# Substitutions in an antibody Fv directed at aminoalkylphosphonate N-acetyltransferase

The target was a bacterial aminoalkylphosphonate N-acetyltransferase: MNIRPARAEDSFSLTALLNELGYGDTESFMARRLQQLVADPDELLIVAEDQQSVLGFLSLHFIPQLALAGDFARISYFCVAEGARSKGLGQQLLQYAEQQARKRGCDRMEVHCNEKRIKANQFYARENYLESPRYRIKSLLA

The starting Fv, numbered sequentially along each chain, was: VH: EVQLVESGGGLVQPGGSLRLSCAASGFDFDDYRIHWVRQAPGKGLEWVASINRMIDTTYYADSVKGRFTISADTSKNTAYLQMNSLRAEDTAVYYCARNFIWSLLYWGQGTLVTVSS VL: DIQMTQSPSSLSASVGDRVTITCRASQRVYDNSFLAWYQQKPGKAPKLLIYSASRLASGVPSRFSGSRSGTDFTLTISSLQPEDFATYYCQQADVYGRLTFGQGTKVEIK

Co-folded model of the target and the binder:
């Protein structure tokens, strides 16, 4: 098992894993978006690979803070393929991301996880992520 | 242990309807995609449909789109294939199977559907 | 649509022979994750042999192996045994997890 930064060749695999998260309309722009994210110093996109099979990914965004010396490290998207979840890939991806955030001097890791995702929330609780105050959104579309 | 058991097959006339069931046990039903795959007598395998309960998404082969509906009832750990407007070419053994890294590790025994006058 | 062309459609071989079955995708190379091989004996459900192009499923004998070169995917049986009489299918998945199977290769033991 090898955890590494994403590469341009990963676009098909990332599209498939995003479909497992319910994001089914990314194929048309994935190659361009991947190139953009790989080049962005405020993004870290990592994959879990085994024998030329990409079985999971974690997308991390670093967010400067006005009132804190360290950035926040936000998990934007995180998926492990069905059938590979019993292999501890989720924990390995998360630990790698947390190590990178610590090296960068980040203040905290954060994630916004829909309460309906029971298994995902149980995973974050086991990894010592605490529930935080309410997150609110407002659409800016018509 | 992981088990998948199909039922509901039988003889039906062209234009008729039939509902197949796939009773699952031994795994967390909502964590895995369930597929239907069919095999006409003496022919190869043909993928028919899939459902992902975690994100409420279904997919269909072009040959059955608009006629077949895959669904699931988590409280019963059962997937269903509702087959409408049946044709002779739908005659096949229908298998349900559980997804495993974009492949099918666990299969049921199959249920025969015969569409004939 | 992805088309899978599997060859040969049938073959006969002797016990101990090395057997190779090839499947060709109609489109460019994908990640190994989306490729599989199945064995099916008469009256039985298919059995997964190889997943992710080259990984053996649990309980599958080590004489089976899979590989990929470009759009060509191969299943190899290094030393054919009498119990390997069956039909073999390749499979590819697309990014939505929709599956396409090859037409099958019937392997007969001389």
């Amino acid at each position: 098992m090898n955890i590494r930064p994403a590469r341009a060749e990963d676009s098909f695999s990332l599209t498939a894993l995003l479909n497992e998260l319910g994001y089914g309309d990314t194929e048309s722009f994935m190659a361009r978006r991947l190139q953009q994210l790989v080049a962005d110093p405020d993004e870290l996109l990592i994959v879990a690979e085994d024998q030329q099979s990409v079985l999971g990914f974690l997308s991390l965004h670093f967010i400067p803070q006005l009132a804190l010396a360290g950035d926040f490290a936000r998990i934007s998207y995180f998926c492990v393929a069905e059938g590979a979840r019993s292999k501890g890939l989720g924990q390995q991806l998360l630990q790698y991301a947390e190590q990178q955030a610590r090296k960068r001097g980040c203040d905290r890791m954060e994630v916004h996880c829909n309460e309906k995702r029971i298994k995902a929330n149980q995973f974050y609780a086991r990894e010592n992520y605490l529930e935080s105050p309410r997150y609110r959104i407002k659409s800016l579309l018509a | 242990e992981v088990q998948l058991v199909e039922s509901g097959g039988g003889l039906v006339q062209p234009g008729g309807s039939l509902r197949l069931s796939c009773a699952a046990s031994g795994f967390d039903f909502d964590d895995y995609r369930i597929h239907w795959v069919r095999q006409a007598p003496g022919k190869g395998l043909e993928w028919v449909a899939s459902i992902n309960r975690m994100i409420d998404t279904t997919y269909y082969a072009d040959s059955v789109k608009g006629r077949f509906t895959i669904s699931a009832d988590t409280s019963k750990n059962t997937a269903y294939l509702q087959m409408n407007s049946l044709r002779a070419e739908d005659t096949a053994v229908y298998y349900c199977a559980r997804n495993f890294i974009w492949s099918l590790l666990y299969w049921g025994q199959g249920t025969l559907v015969t569409v004939s006058s | 649509d992805i088309q899978m062309t599997q060859s040969p459609s049938s073959l006969s071989a002797s016990v101990g022979d090395r057997v190779t079955i090839t499947c060709r995708a109609s489109q460019r190379v994908y990640d190994n994750s989306f490729l599989a091989w199945y064995q099916q004996k008469p009256g039985k459900a298919p059995k997964l042999l190889i997943y992710s192009a080259s990984r053996l499923a649990s309980g599958v004998p080590s004489r089976f192996s899979g590989s990929r070169s470009g759009t060509d995917f191969t299943l190899t049986i290094s030393s054919l045994q009498p119990e390997d009489f069956a039909t073999y299918y390749c499979q590819q998945a697309d990014v939505y997890g929709r599956l396409t199977f090859g037409q099958g290769t019937k392997v007969e033991i001389k």

All structures and changes in binding described here were computed, and none was measured.

## Trial 1

Heavy-chain R33M was combined with light-chain R55A, D94G and Y96F. Arg33 had formed salt bridges with target Glu20 and Glu82, and Arg55 with Asp50; Asp94 had grazed target Phe12, and Tyr96 had rested on Asn19 and Gly24.

The predicted loss was large. The variant could not be placed reliably, so the removed salt bridges were only a possible cause.

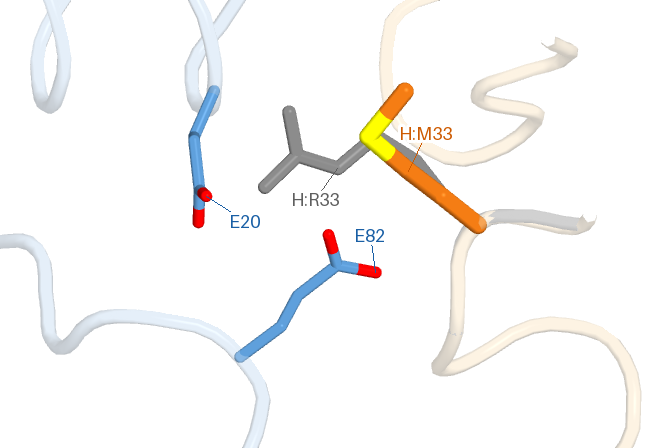
Heavy-chain R33M, overlaid on the earlier pose near target Glu20 and Glu82, with the old side chain gray, the new orange and target residues blue. In every panel, a dashed line is a polar contact in that particular model; only those that persist from model to model count as bonds in the text.

## Trial 2

Light-chain D31S and S33N replaced an aspartate hydrogen-bonded to target Ser13 and the Val54 backbone, and a serine bonded to target Ser53.

The variant ranked lower than the incumbent. Ser31 still reached Ser13 and Asn33 took over the Val54 bond, but light-chain Asn32 lost its bonds to the target backbone at Gln51 and Gln52, suggesting that the loop had shifted.

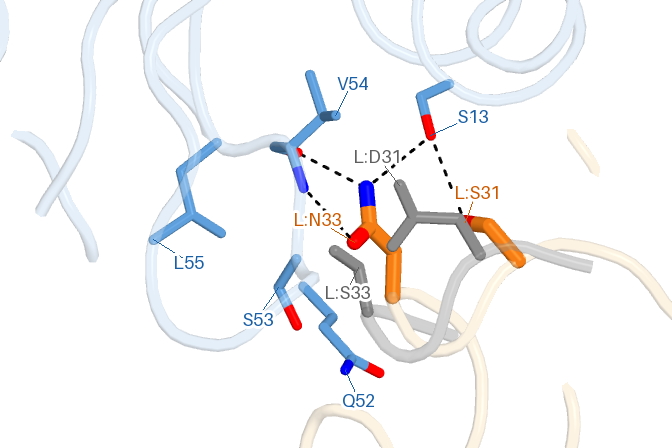
Light-chain D31S and S33N beside target Ser13, Ser53 and Val54.

## Trial 3

Heavy-chain W102F and light-chain F34I shrank two aromatic residues. Trp102 had covered target Ala16, Leu17 and Ala81, and Phe34 had covered Phe12, Ser13 and Ala16.

By the model, this design was far less likely to bind. No dependable pose emerged; the smaller side chains may have left the target helix poorly covered.

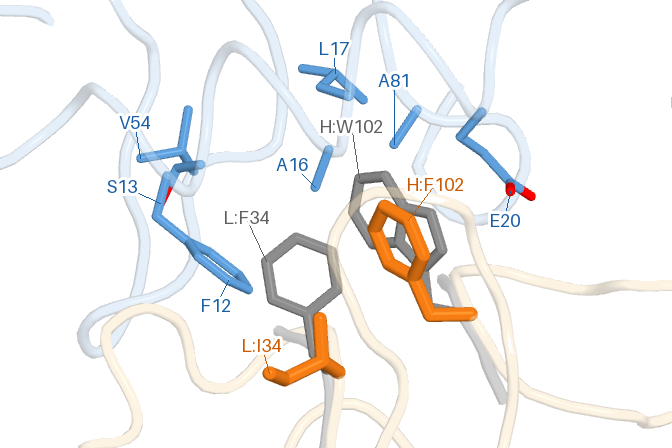
Heavy-chain W102F and light-chain F34I near target Phe12, Ala16 and Leu17.

## Trial 4

Heavy-chain D28F and Y32W replaced a salt-bridge partner of target Lys119 and a tyrosine that brushed target Glu82 and Gly83.

A large predicted loss followed, with no clear binding geometry. Either the missing charge or the added bulk could have been responsible.

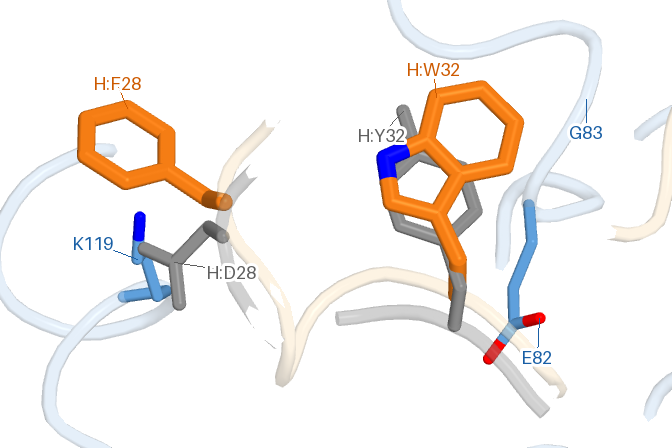
Heavy-chain D28F and Y32W with target Glu82, Gly83 and Lys119.

## Trial 5

The light chain received N32K and S52H. Asn32 had bonded to the backbone of target Gln51 and Gln52, while Ser52 had scarcely reached target Ser53.

Binding was predicted to be much weaker. Lys32 bonded to Gln52 and His52 to Ser53, but the asparagine's backbone bonds disappeared, as did that from light-chain Asp31 to target Val54. The new side-chain bonds were apparently poor compensation.

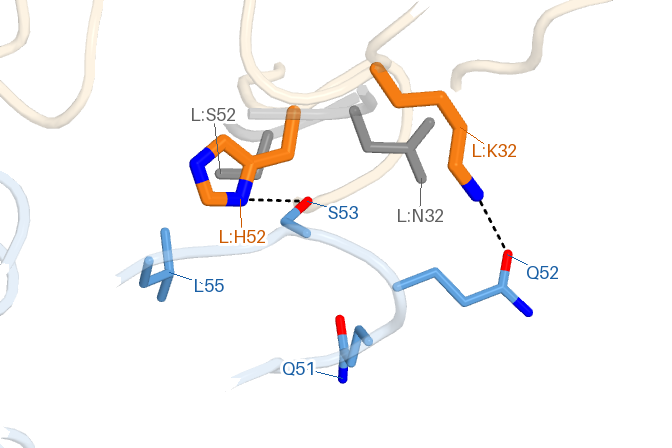
Light-chain N32K and S52H beside target Gln51, Gln52 and Ser53.

## Trial 6

Heavy-chain I55V shortened a residue lying against target Glu20 and Gly22, and heavy-chain T57I replaced one without stable contact.

The pair gave a predicted gain and was carried forward. Both new residues lay against Gly22, and heavy-chain Asn52 gained a hydrogen bond to the Glu20 backbone. Glycine leaves its backbone exposed, and the redistributed aliphatic bulk probably fitted that surface more closely.

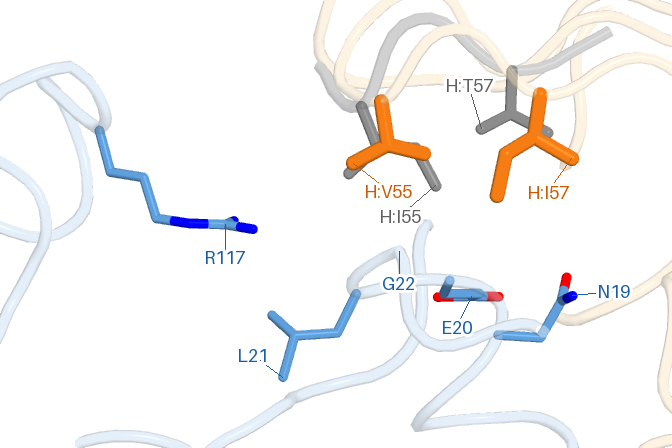
Heavy-chain I55V and T57I near target Glu20 and Gly22.

## Trial 7

Heavy-chain N52P and F100L accompanied light-chain S33G and F34I. On the target, Asn52 had bonded to Glu20, Phe100 had touched Gly83, Ser33 had bonded to Ser53 and Val54, and Phe34 had covered Phe12, Ser13 and Ala16.

This variant was predicted to bind more weakly. Pro52 and Gly33 lacked the hydrogen bonds, Leu100 made no lasting contact, and Ile34 retained only Phe12. New backbone bonds from heavy-chain Arg53 and Met54 to target Glu82 seemingly could not offset these losses.

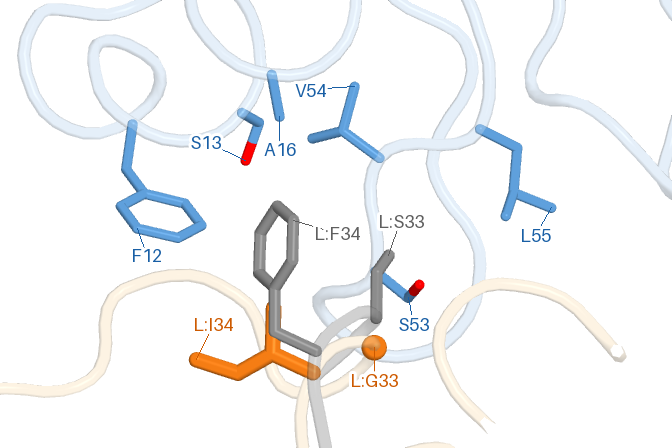
Light-chain S33G and F34I near target Phe12, Ala16 and Ser53.

## Trial 8

Heavy-chain N99A and W102P were tried with light-chain Y30V and Y96I. Asn99 and Tyr96 had bonded to target Glu82 and Glu27, respectively; Trp102 had covered target Ala16, Leu17, Glu20 and Ala81, and Tyr30 had touched Phe12.

The design ranked far lower, and its placement was uncertain. Proline may have both removed packing and distorted its loop, although its effect was not isolated.

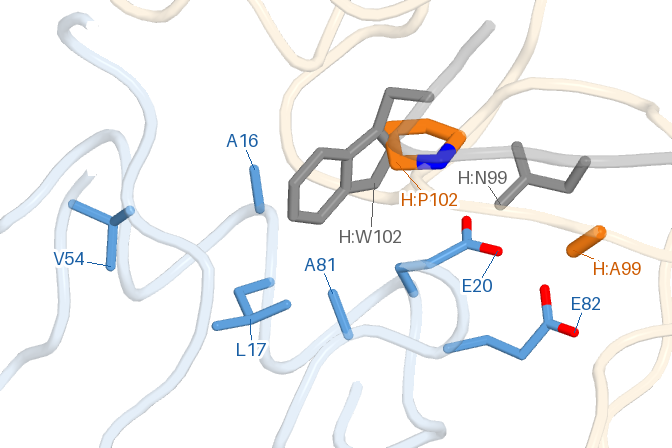
Heavy-chain N99A and W102P with target Ala16, Glu20 and Glu82.

## Trial 9

Heavy-chain W102F and light-chain D31S, S33N and F34I returned together. The two aromatic residues had flanked target Ala16, while Asp31 and Ser33 had between them bonded to target Ser13, Ser53 and Val54.

The result was a large predicted loss. There was no trustworthy pose to interpret, but the outcome agreed with trials 2 and 3.

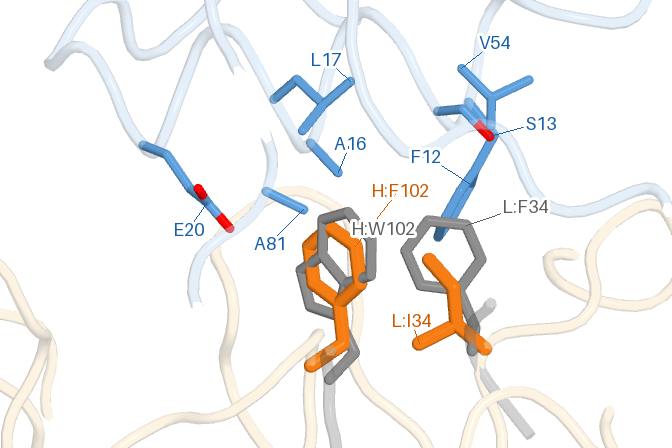
Heavy-chain W102F and light-chain F34I beside target Phe12, Ser13 and Ala16.

## Trial 10

Heavy-chain Y32R and I101N joined light-chain R55H and A93I. Tyr32 had touched target Glu82, and Ile101 had bonded to its backbone while covering Gly83 and Ala84. Arg55 had paired with target Asp50, and Ala93 had grazed Phe12.

The model judged binding far less likely and did not settle on a pose. A polar residue at the Ile101 packing site was one plausible cause, and loss of the Asp50 salt bridge another.

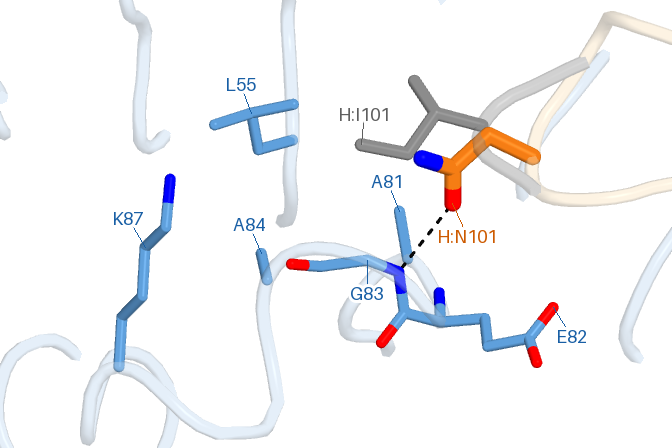
Heavy-chain I101N near target Glu82, Gly83 and Ala84.

## Trial 11

Heavy-chain R33Y replaced the arginine bridging target Glu20 and Glu82, and light-chain V95I enlarged a residue resting on target Phe12, Thr15 and Ala16.

Predicted binding weakened greatly. Ile95 stayed on the helix, but Tyr33 only leaned on Glu20, and both it and heavy-chain Ile101 lacked the former backbone bonds to Glu82. The ring may have disturbed the fit around that glutamate.

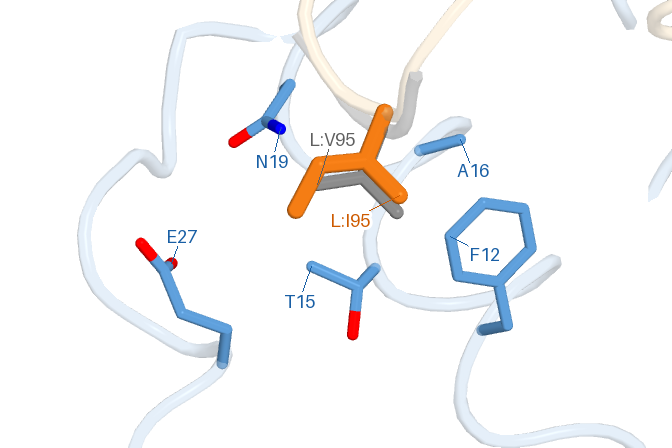
Light-chain V95I beside target Phe12, Thr15 and Ala16.

## Trial 12

Heavy-chain Y32S and R33T introduced small hydroxyl side chains. Tyr32 had rested on target Glu82, and Arg33 had formed salt bridges with Glu20 and Glu82.

The variant ranked higher and became the incumbent. Ser32 only brushed Glu82, but Thr33 bonded to it through both backbone and side chain, and heavy-chain Asn99 packed against it. The salt bridges were therefore dispensable here. Close hydrogen bonding to Glu82 may have mattered more, which would also fit the methionine and tyrosine variants.

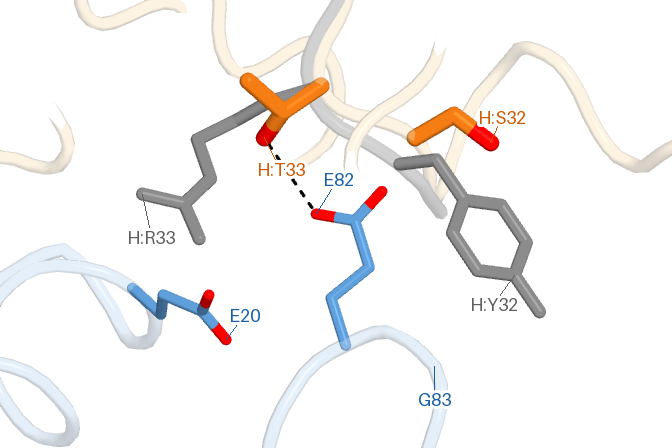
Heavy-chain Y32S and R33T with target Glu20, Glu82 and Gly83.

## Trial 13

Heavy-chain D31T and N52F replaced the partners of target Lys119 and the Glu20 backbone, respectively.

They brought a large predicted loss. Thr31 formed no salt bridge, Phe52 touched Glu20 without bonding, and heavy-chain Asn99 lost its hold on target Glu82. Aromatic packing was presumably no substitute for these polar contacts.

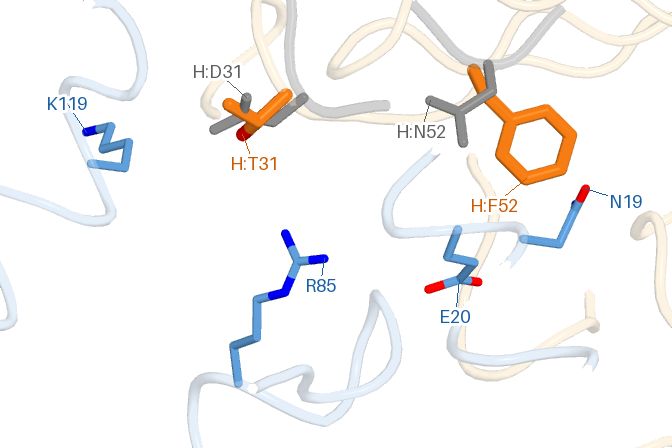
Heavy-chain D31T and N52F near target Glu20, Arg85 and Lys119.

## Trial 14

Heavy-chain I101T was paired with light-chain N32A. Ile101 had covered target Leu55, Gly83 and Ala84, and Asn32 had bonded to the backbone of target Gln51 and Gln52.

This design ranked far below the incumbent. Thr101 kept its backbone bond to target Glu82 but lost the packing, while Ala32 made no stable contact. Either loss could have contributed.

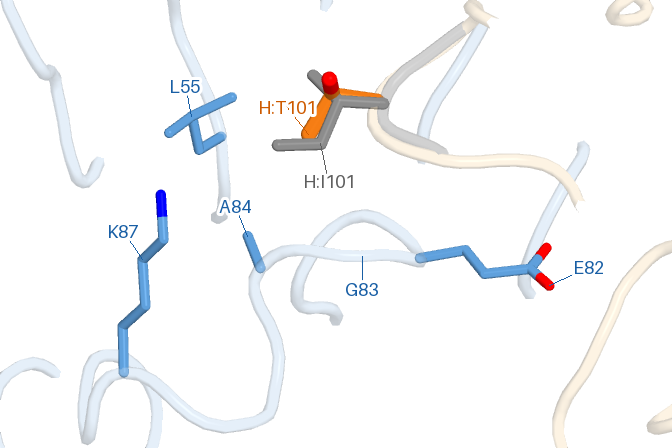
Heavy-chain I101T beside target Leu55, Gly83 and Ala84.

## Trial 15

Heavy-chain R53P and M54Y were combined with light-chain L35F and Y96R. Arg53 and Leu35 had lacked stable target contacts, Met54 had grazed target Glu20 and Leu21, and Tyr96 had bonded to target Glu27.

The variant was predicted to bind more tightly, and all four substitutions were kept. Tyr54 lay against target Arg117, while Arg96 formed a salt bridge with target Asp25 and hydrogen bonds to Asn19 and Gly24. These contacts were the likeliest explanation, though Pro53 and Phe35, still without lasting contact, may have shaped their loops.

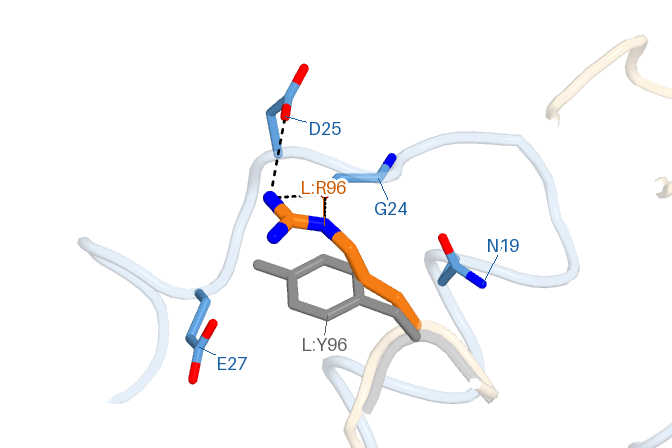
Light-chain Y96R near target Asn19, Gly24, Asp25 and Glu27.

## The resulting design

The best design came from trial 15 and ranked far higher than the start. It carried heavy-chain Y32S, R33T, R53P, M54Y, I55V and T57I, with light-chain L35F and Y96R: VH: EVQLVESGGGLVQPGGSLRLSCAASGFDFDDSTIHWVRQAPGKGLEWVASINPYVDITYYADSVKGRFTISADTSKNTAYLQMNSLRAEDTAVYYCARNFIWSLLYWGQGTLVTVSS VL: DIQMTQSPSSLSASVGDRVTITCRASQRVYDNSFFAWYQQKPGKAPKLLIYSASRLASGVPSRFSGSRSGTDFTLTISSLQPEDFATYYCQQADVRGRLTFGQGTKVEIK

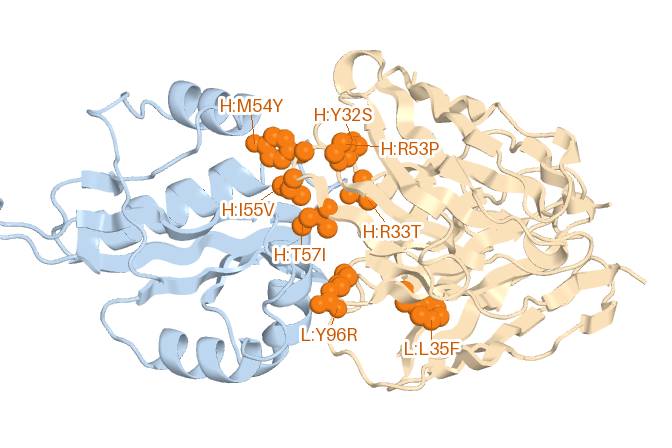
The final complex, with the target pale blue, the binder pale orange and substituted side chains as orange spheres.

Because substitutions always came in groups, preferences at single positions remained inferences. The predictions favored large aromatics, heavy-chain Trp102 and light-chain Phe34, on the target helix around Ala16. Aliphatic heavy-chain residues suited the target's glycines, with Val55 and Ile57 on Gly22 and Ile101 on Gly83.

Compact hydrogen-bonding residues were favored at heavy-chain 33, 52 and 99, facing target Glu20 and Glu82, and at light-chain 31 to 33, along target Gln51 to Val54. Charges were best matched by heavy-chain Asp28 and Asp31 near target Lys119, and by light-chain Arg55 and Arg96 near target Asp50 and Asp25.

The predictions disfavored shrinking the two aromatics on the helix, making heavy-chain 101 polar, placing aromatic rings at heavy-chain 33 or 52, and giving up the light chain's bonds to the target backbone.